Minibinder variants against a Spo0E-like protein

The target is a Spo0E-like sporulation regulatory protein from Clostridiaceae, and the sequence shown may be one domain of it.

Target sequence: MGKIEIGRQKNIEEIIKKLRLKLNITYETKGHTKEVIRLSQELDKYISLAQKELLSLENNEENHMNGSKK

The site is an almost entirely helical surface. It mixes nonpolar target residues, such as Leu43, Ile47 and Leu54, with polar and charged ones, such as Arg20, Ser40, Asp44, Gln51 and Glu58, while a loop supplies His32. The binder, a 94-residue minibinder, meets it mainly through helices 1 and 3.

Starting binder sequence: PSEKERILNEAQKLYMEAQGIAIYFIEYLRSGKRSKKVLEKLLSELKEIKNKLKELEKRMKKVDGSEETKGYFSNVLGEVNEFMKLLKKTIAEV

The predicted pose of the binder on its target:
Amino acid sequence: MGKIEIGRQKNIEEIIKKLRLKLNITYETKGHTKEVIRLSQELDKYISLAQKELLSLENNEENHMNGSKK
Amino acid sequence: PSEKERILNEAQKLYMEAQGIAIYFIEYLRSGKRSKKVLEKLLSELKEIKNKLKELEKRMKKVDGSEETKGYFSNVLGEVNEFMKLLKKTIAEV
Repeated sequence: MGKIEIGRQKNIEEIIKKLRLKLNITYETKGHTKEVIRLSQELDKYISLAQKELLSLENNEENHMNGSKK
Repeated sequence: PSEKERILNEAQKLYMEAQGIAIYFIEYLRSGKRSKKVLEKLLSELKEIKNKLKELEKRMKKVDGSEETKGYFSNVLGEVNEFMKLLKKTIAEV
């Protein structure tokens, strides 16, 4: 169960990378088309899912008193 | 290209920029970094994109009032608003 869920999150992020690359290439070669719109909408689903999952994990971590940044 | 096509191309370019900011935000969260200054900068960039998209929507209404184009802008602005909501939530917790 936990291993499958970890694999799912990693899979989601790889889907984002592949869709982003595909979207950029498709837009660069074809411009604004129905294909670009569909890819963009599909990408949004995974972006939203990844963000919400990360924010859910954030809610369970210690507070933001660790202010270190890169 | 027609004026409709120019507006849609410009809007899609802005939307893809917003998606890029959202992806950067994902990567930033994963790194464990929590600079309020950085997060507010990302929010400011999304707000600017939203404003430009609203200007394009106004221009499109003068050129094409179809349900298809109205739906496109409704979807794009809705998604940008969702990205902004998630970012605002993080800023409030920093």

Every structure here is predicted, and every shift in binding is computed from those structures rather than measured. Each trial makes a change to the current lead, the best binder so far, which at first is the starting design.

1. Would Q19E help or hurt the predicted interaction with the target? Hurt, and badly. In helix 1, the binder's Gln19 lies against target Leu43 and Ile47 and hydrogen-bonds to Asp44 and the backbone of Ser40. The variant cannot be placed reliably on the target. Glutamate probably fails because it lacks the amide's hydrogen-bond donor and brings negative charge next to Asp44.

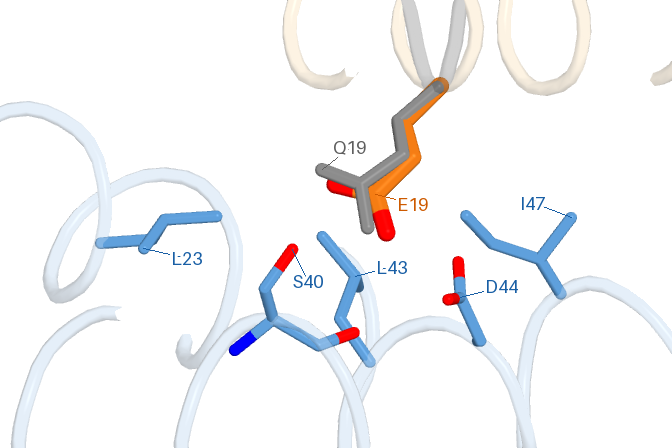
Q19E laid onto the earlier design's pose, with the old side chain gray, the new one orange, and target residues including Ser40, Leu43 and Asp44 blue. Each close-up shows one of several predicted models, with close polar atoms joined by dashes; the description keeps to bonds found in a majority of the models.

2. Which better describes the Q19N variant in the predictions: a stronger binder than the current lead, or a weaker one? A far weaker one. Again no dependable binding arrangement emerges. Asparagine keeps the amide but is a carbon shorter, which suggests that reaching target Ser40 and Asp44 takes glutamine's length as well as its chemistry. The binder keeps Gln19.

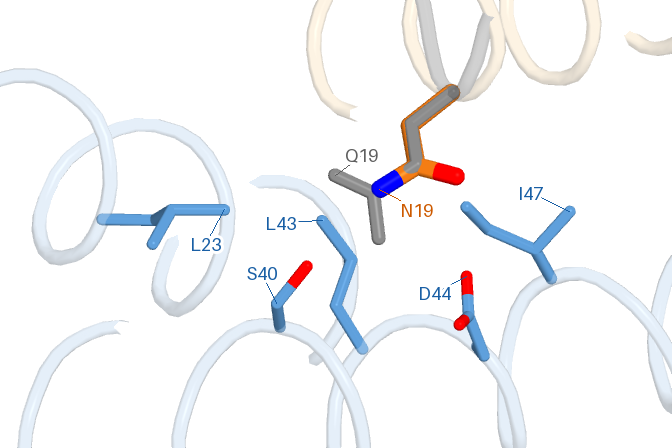
Q19N laid onto the earlier pose, near target Ser40, Leu43, Asp44 and Ile47.

3. Is N9E an upgrade over the current lead for predicted binding? No, it's a large downgrade. The binder's Asn9, in helix 1, hydrogen-bonds through its backbone to target Tyr27 and also bonds to the backbone of target His32. With glutamate, the binder's placement becomes uncertain. The added charge or length may fit poorly beside this target loop, and Asn9 stays.

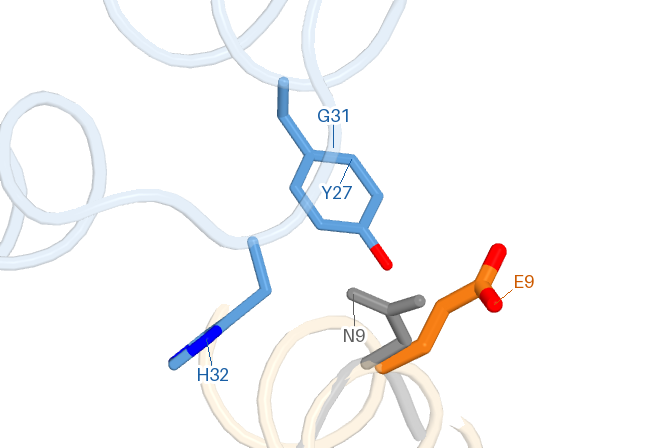
N9E laid onto the earlier pose, near target Tyr27, Gly31 and His32.

4. Would F25E help or hurt the modelled interaction? Help, by a wide margin. The binder's Phe25, in helix 1, only rests against target Gln51, whereas glutamate hydrogen-bonds to it, likely a better match for a polar amide. Elsewhere, binder Leu86 and Lys89 gain contact with target Lys52 and Leu55, respectively, while binder Asn9 loses its bond to the target's His32 backbone. F25E is carried forward into the current lead.

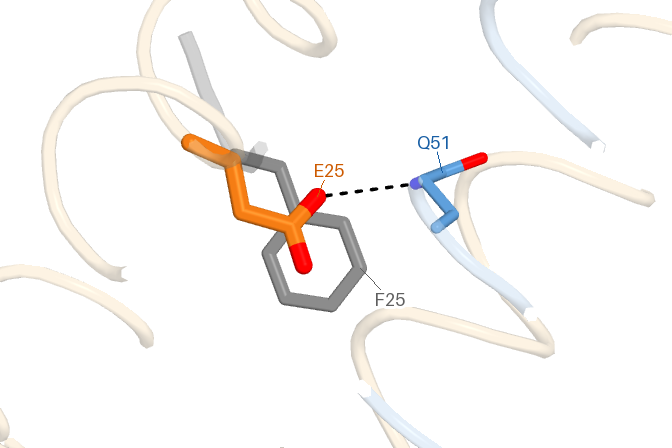
F25E beside target Gln51.

5. Is the I26K variant expected to be a stronger binder than the current lead, or a weaker one? A much weaker one. The binder's Ile26, in helix 1, nestles among target Ile47, Ala50, Gln51 and Leu54. Lysine leaves no trustworthy model of the complex, plausibly because burying a charge in this mostly nonpolar patch is costly. Ile26 stays.

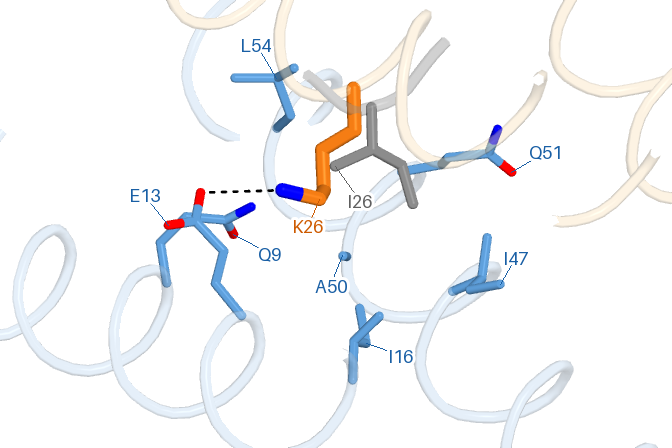
I26K among target residues including Ile47, Ala50, Gln51 and Leu54.

6. Is R34Y an upgrade for computed binding? No, it's a downgrade. Arg34, in a binder loop, forms a salt bridge with target Glu58, while tyrosine finds no lasting contact. Losing the charge pair is the likely cost, and the current lead keeps arginine.

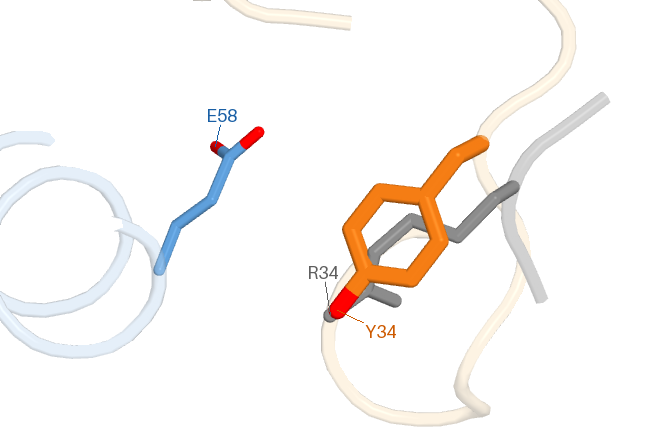
R34Y with target Glu58.

7. Would L8M help or hurt predicted binding? Neither, really. At this helix 1 position, leucine and methionine both lean on target His32, so either nonpolar side chain seems to serve. Binder Ile26 also picks up contact with target Glu13, without evident benefit. Leucine stays.

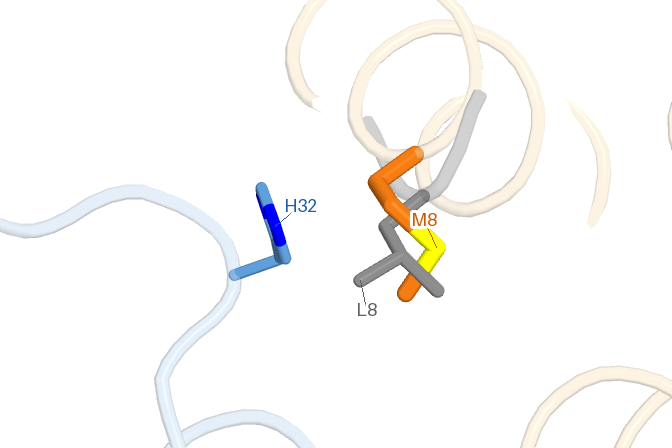
L8M beside target His32.

8. Which better describes the modelled Y15H variant: a stronger binder than the current lead, or a weaker one? A stronger binder. In helix 1, histidine sits against target Ser40 and Asp44 and hydrogen-bonds to Asp44 just as tyrosine does, so the local contacts don't explain the gain. The smaller ring may let the helix settle better: binder Asn9 adds a hydrogen bond to target Tyr27, and binder Glu25 and Ile26 add packing against target Gln51 and Glu13, respectively. Y15H joins F25E in the current lead.

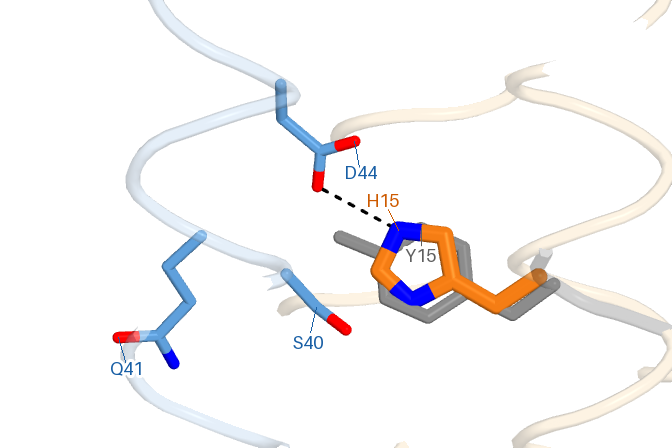
Y15H with target Ser40, Gln41 and Asp44.

9. Is E79R a predicted upgrade over the current lead? No, it's a sideways move. The binder's Glu79, in helix 3, sits close to the like charge of target Asp44. Arginine makes that a salt bridge and adds a hydrogen bond to target Ser48. The contacts look more favorable and don't account for the tie. Glu79 remains.

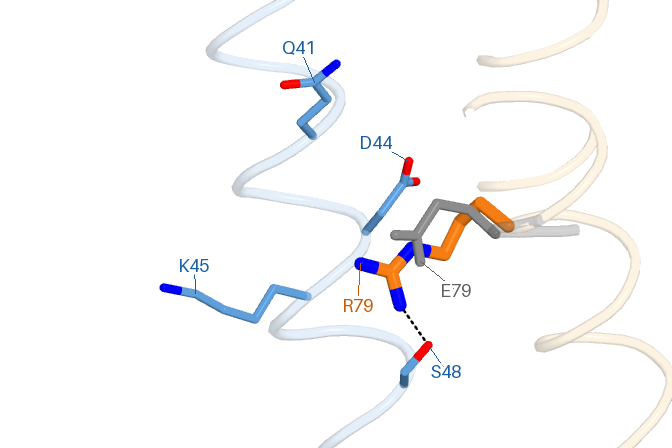
E79R with target Gln41, Asp44, Lys45 and Ser48.

10. Would L29M help or hurt the computed interaction? Neither, really. The binder's Leu29, in helix 1, presses against target Leu54, whereas methionine only grazes Leu54 and Glu58. Close packing here appears to matter little, and leucine stays.

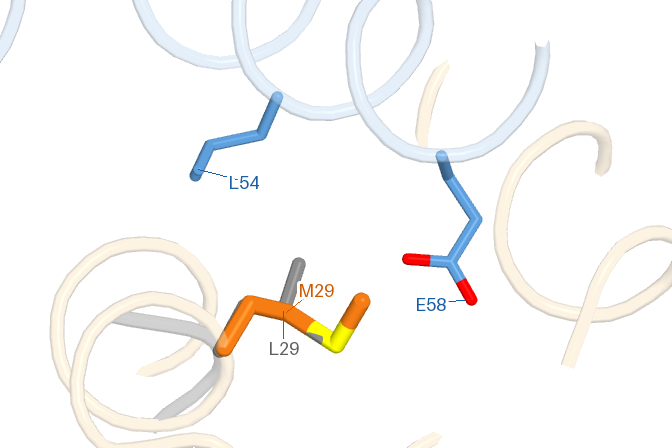
L29M near target Leu54 and Glu58.

11. Is the R34K variant predicted to be a stronger binder than the current lead, or a weaker one? Neither; it is modelled to bind equivalently. Lysine gives up arginine's packing against target Glu58 but preserves the salt bridge. Taken with R34Y, this suggests that positive charge is what counts at this loop position. The binder keeps Arg34.

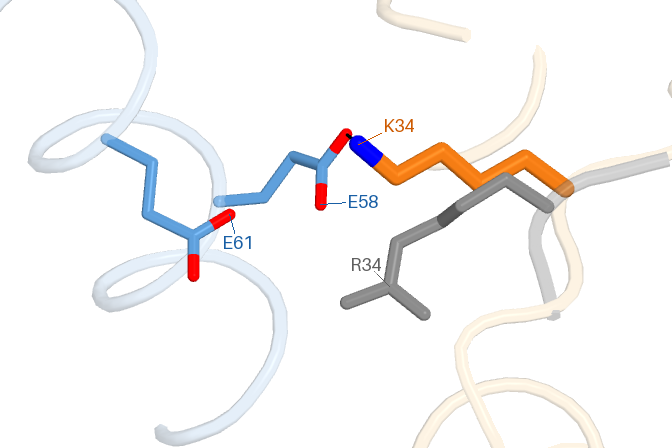
R34K with target Glu58 and Glu61.

12. Is I23D an upgrade for modelled binding? No, it's a sideways move. The binder's Ile23, in helix 1, touches target Ile16, Arg20 and Ile47. Aspartate keeps only Arg20 as a partner but forms a salt bridge with it, which may offset the lost nonpolar contact. Isoleucine stays.

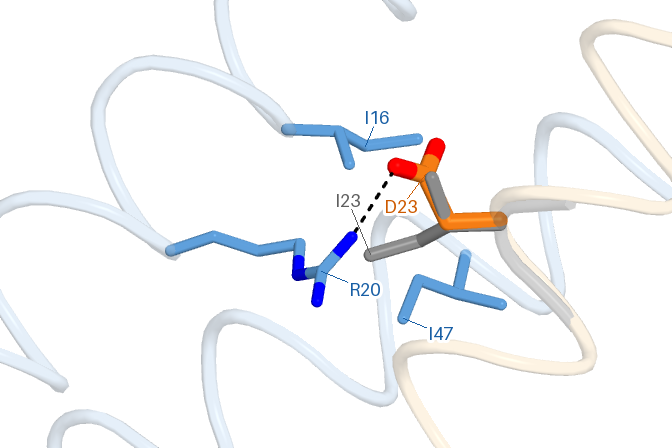
I23D with target Ile16, Arg20 and Ile47.

13. Would E82S help or hurt the predicted interaction? Neither, really. The binder's Glu82, in helix 3, has a salt bridge with target Lys52, while serine merely brushes target Ser48 and Gln51. Binder Glu25 also loses its packing against Gln51. The bridge seems dispensable, but the current lead is unchanged.

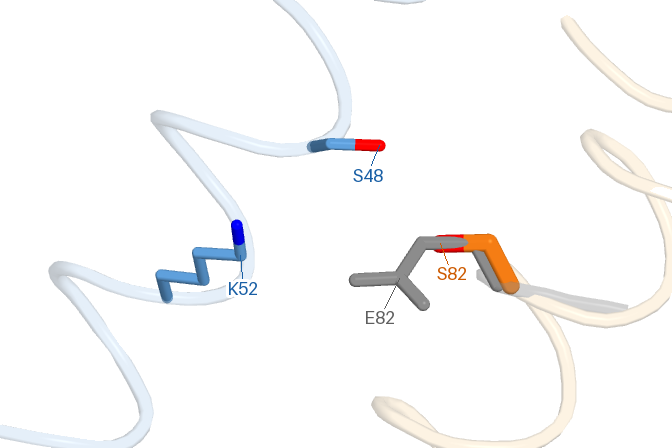
E82S near target Ser48 and Lys52.

14. Which better describes the H15N variant as computed: a stronger binder, or a weaker one? Neither; it about matches the current lead. Asparagine trades histidine's packing and its bond to target Asp44 for a hydrogen bond to target Ser40. Binder Gln19 gains a bond to Ser40 too, and binder Glu79 a salt bridge with target Lys45, so gains and losses may cancel. Histidine stays.

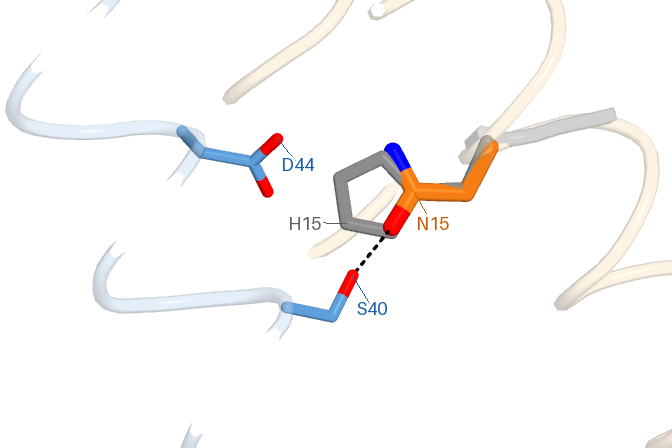
H15N with target Ser40 and Asp44.

15. Is K89R an upgrade for expected binding? No, it's a sideways move. From helix 3, both side chains lie against target Leu55, presumably through the hydrocarbon stretch they have in common. Lysine is retained.

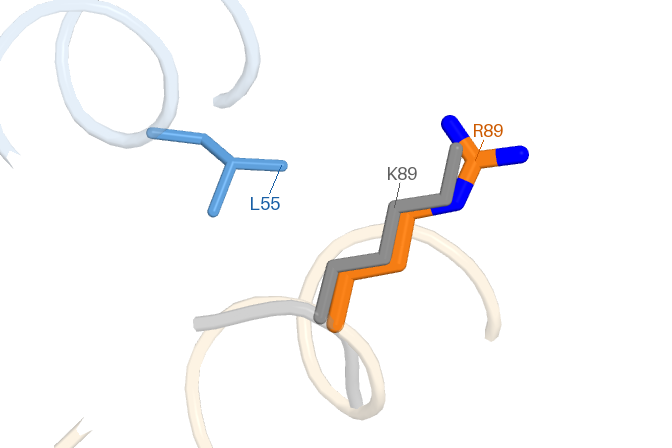
K89R beside target Leu55.

16. Would E82Q help or hurt the modelled interaction? Neither, really. Glutamine loses the salt bridge to target Lys52 and makes only glancing contact with Ser48, Gln51 and Lys52. As with serine, the tie implies that charge here adds little. The change is not kept.

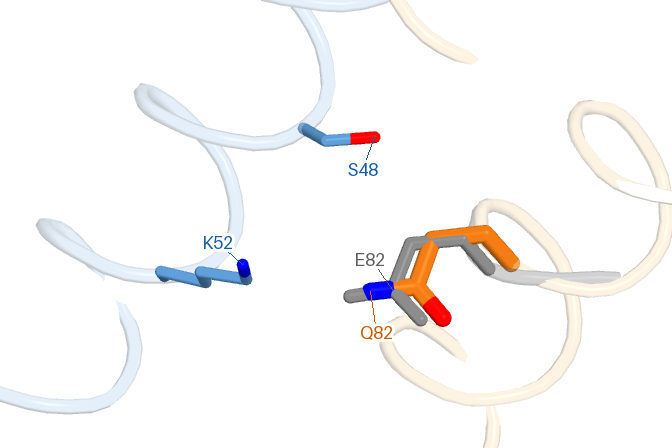
E82Q near target Ser48 and Lys52.

17. Is the E93P variant predicted to bind more strongly than the current lead, or more weakly? Neither; they come out about level. The binder's Glu93, at the end of helix 3, only skims target Leu55, Glu58, Asn59 and Glu62. Proline holds no consistent contact, and binder Glu25 loses its packing against target Gln51. Proline disrupts helices, but probably has little to disturb so near the chain's end. Glutamate stays.

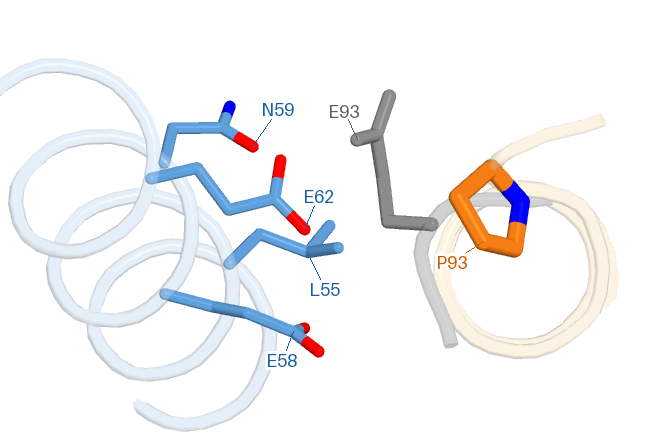
E93P with target Leu55, Glu58, Asn59 and Glu62.

18. Is L86N an upgrade over the current lead for predicted binding? No, it's a sideways move. The binder's Leu86, in helix 3, rests on target Ser48, Gln51 and Lys52. Asparagine loses Ser48, keeps the others and hydrogen-bonds to Gln51, while binder Glu93 gains packing against target Leu55. This polar patch seems to accept either side chain, and leucine stays.

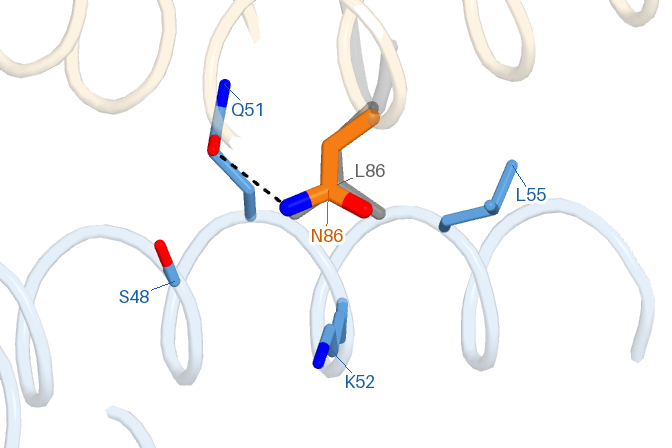
L86N with target Ser48, Gln51, Lys52 and Leu55.

The best design overall carries F25E and Y15H. It is predicted to bind far better than the start, and its interface is modelled with confidence.

Final binder sequence: PSEKERILNEAQKLHMEAQGIAIYEIEYLRSGKRSKKVLEKLLSELKEIKNKLKELEKRMKKVDGSEETKGYFSNVLGEVNEFMKLLKKTIAEV

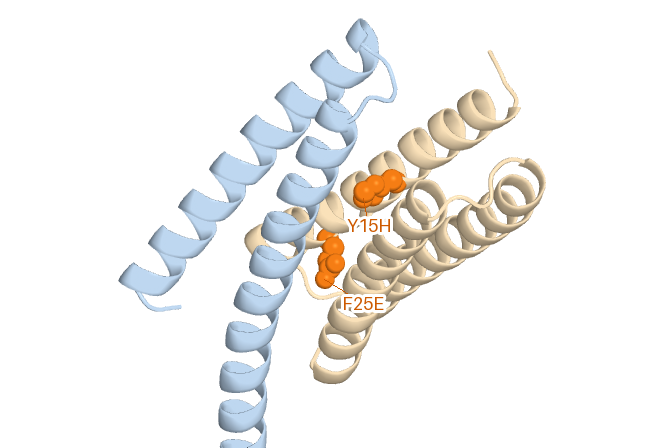
The whole final complex, with the target pale blue, the binder pale orange, and the F25E and Y15H side chains as orange spheres.

The predictions favor a binder whose helix 1 carries the interface. They call for glutamine at binder position 19 to reach target Ser40 and Asp44, and a nonpolar side chain such as isoleucine at 26 against target Ile47, Ala50 and Leu54. They prefer a hydrogen-bonding glutamate at 25 for target Gln51, histidine or asparagine at 15, and asparagine at 9. In the binder's loop, arginine or lysine at 34 suits target Glu58. Binder Gln12, Met16, Arg30, Tyr72 and Phe83 also make contact, though no trial tests them.

The changes to avoid, by these predictions, are glutamate at binder position 9 or 19, a shorter amide at 19, lysine at 26, and a large aromatic ring like those compared at 15, 25 and 34. Binder positions 8, 23 and 29, and those varied in helix 3, tolerate the changes tried, and a new salt bridge there does not by itself mean stronger predicted binding.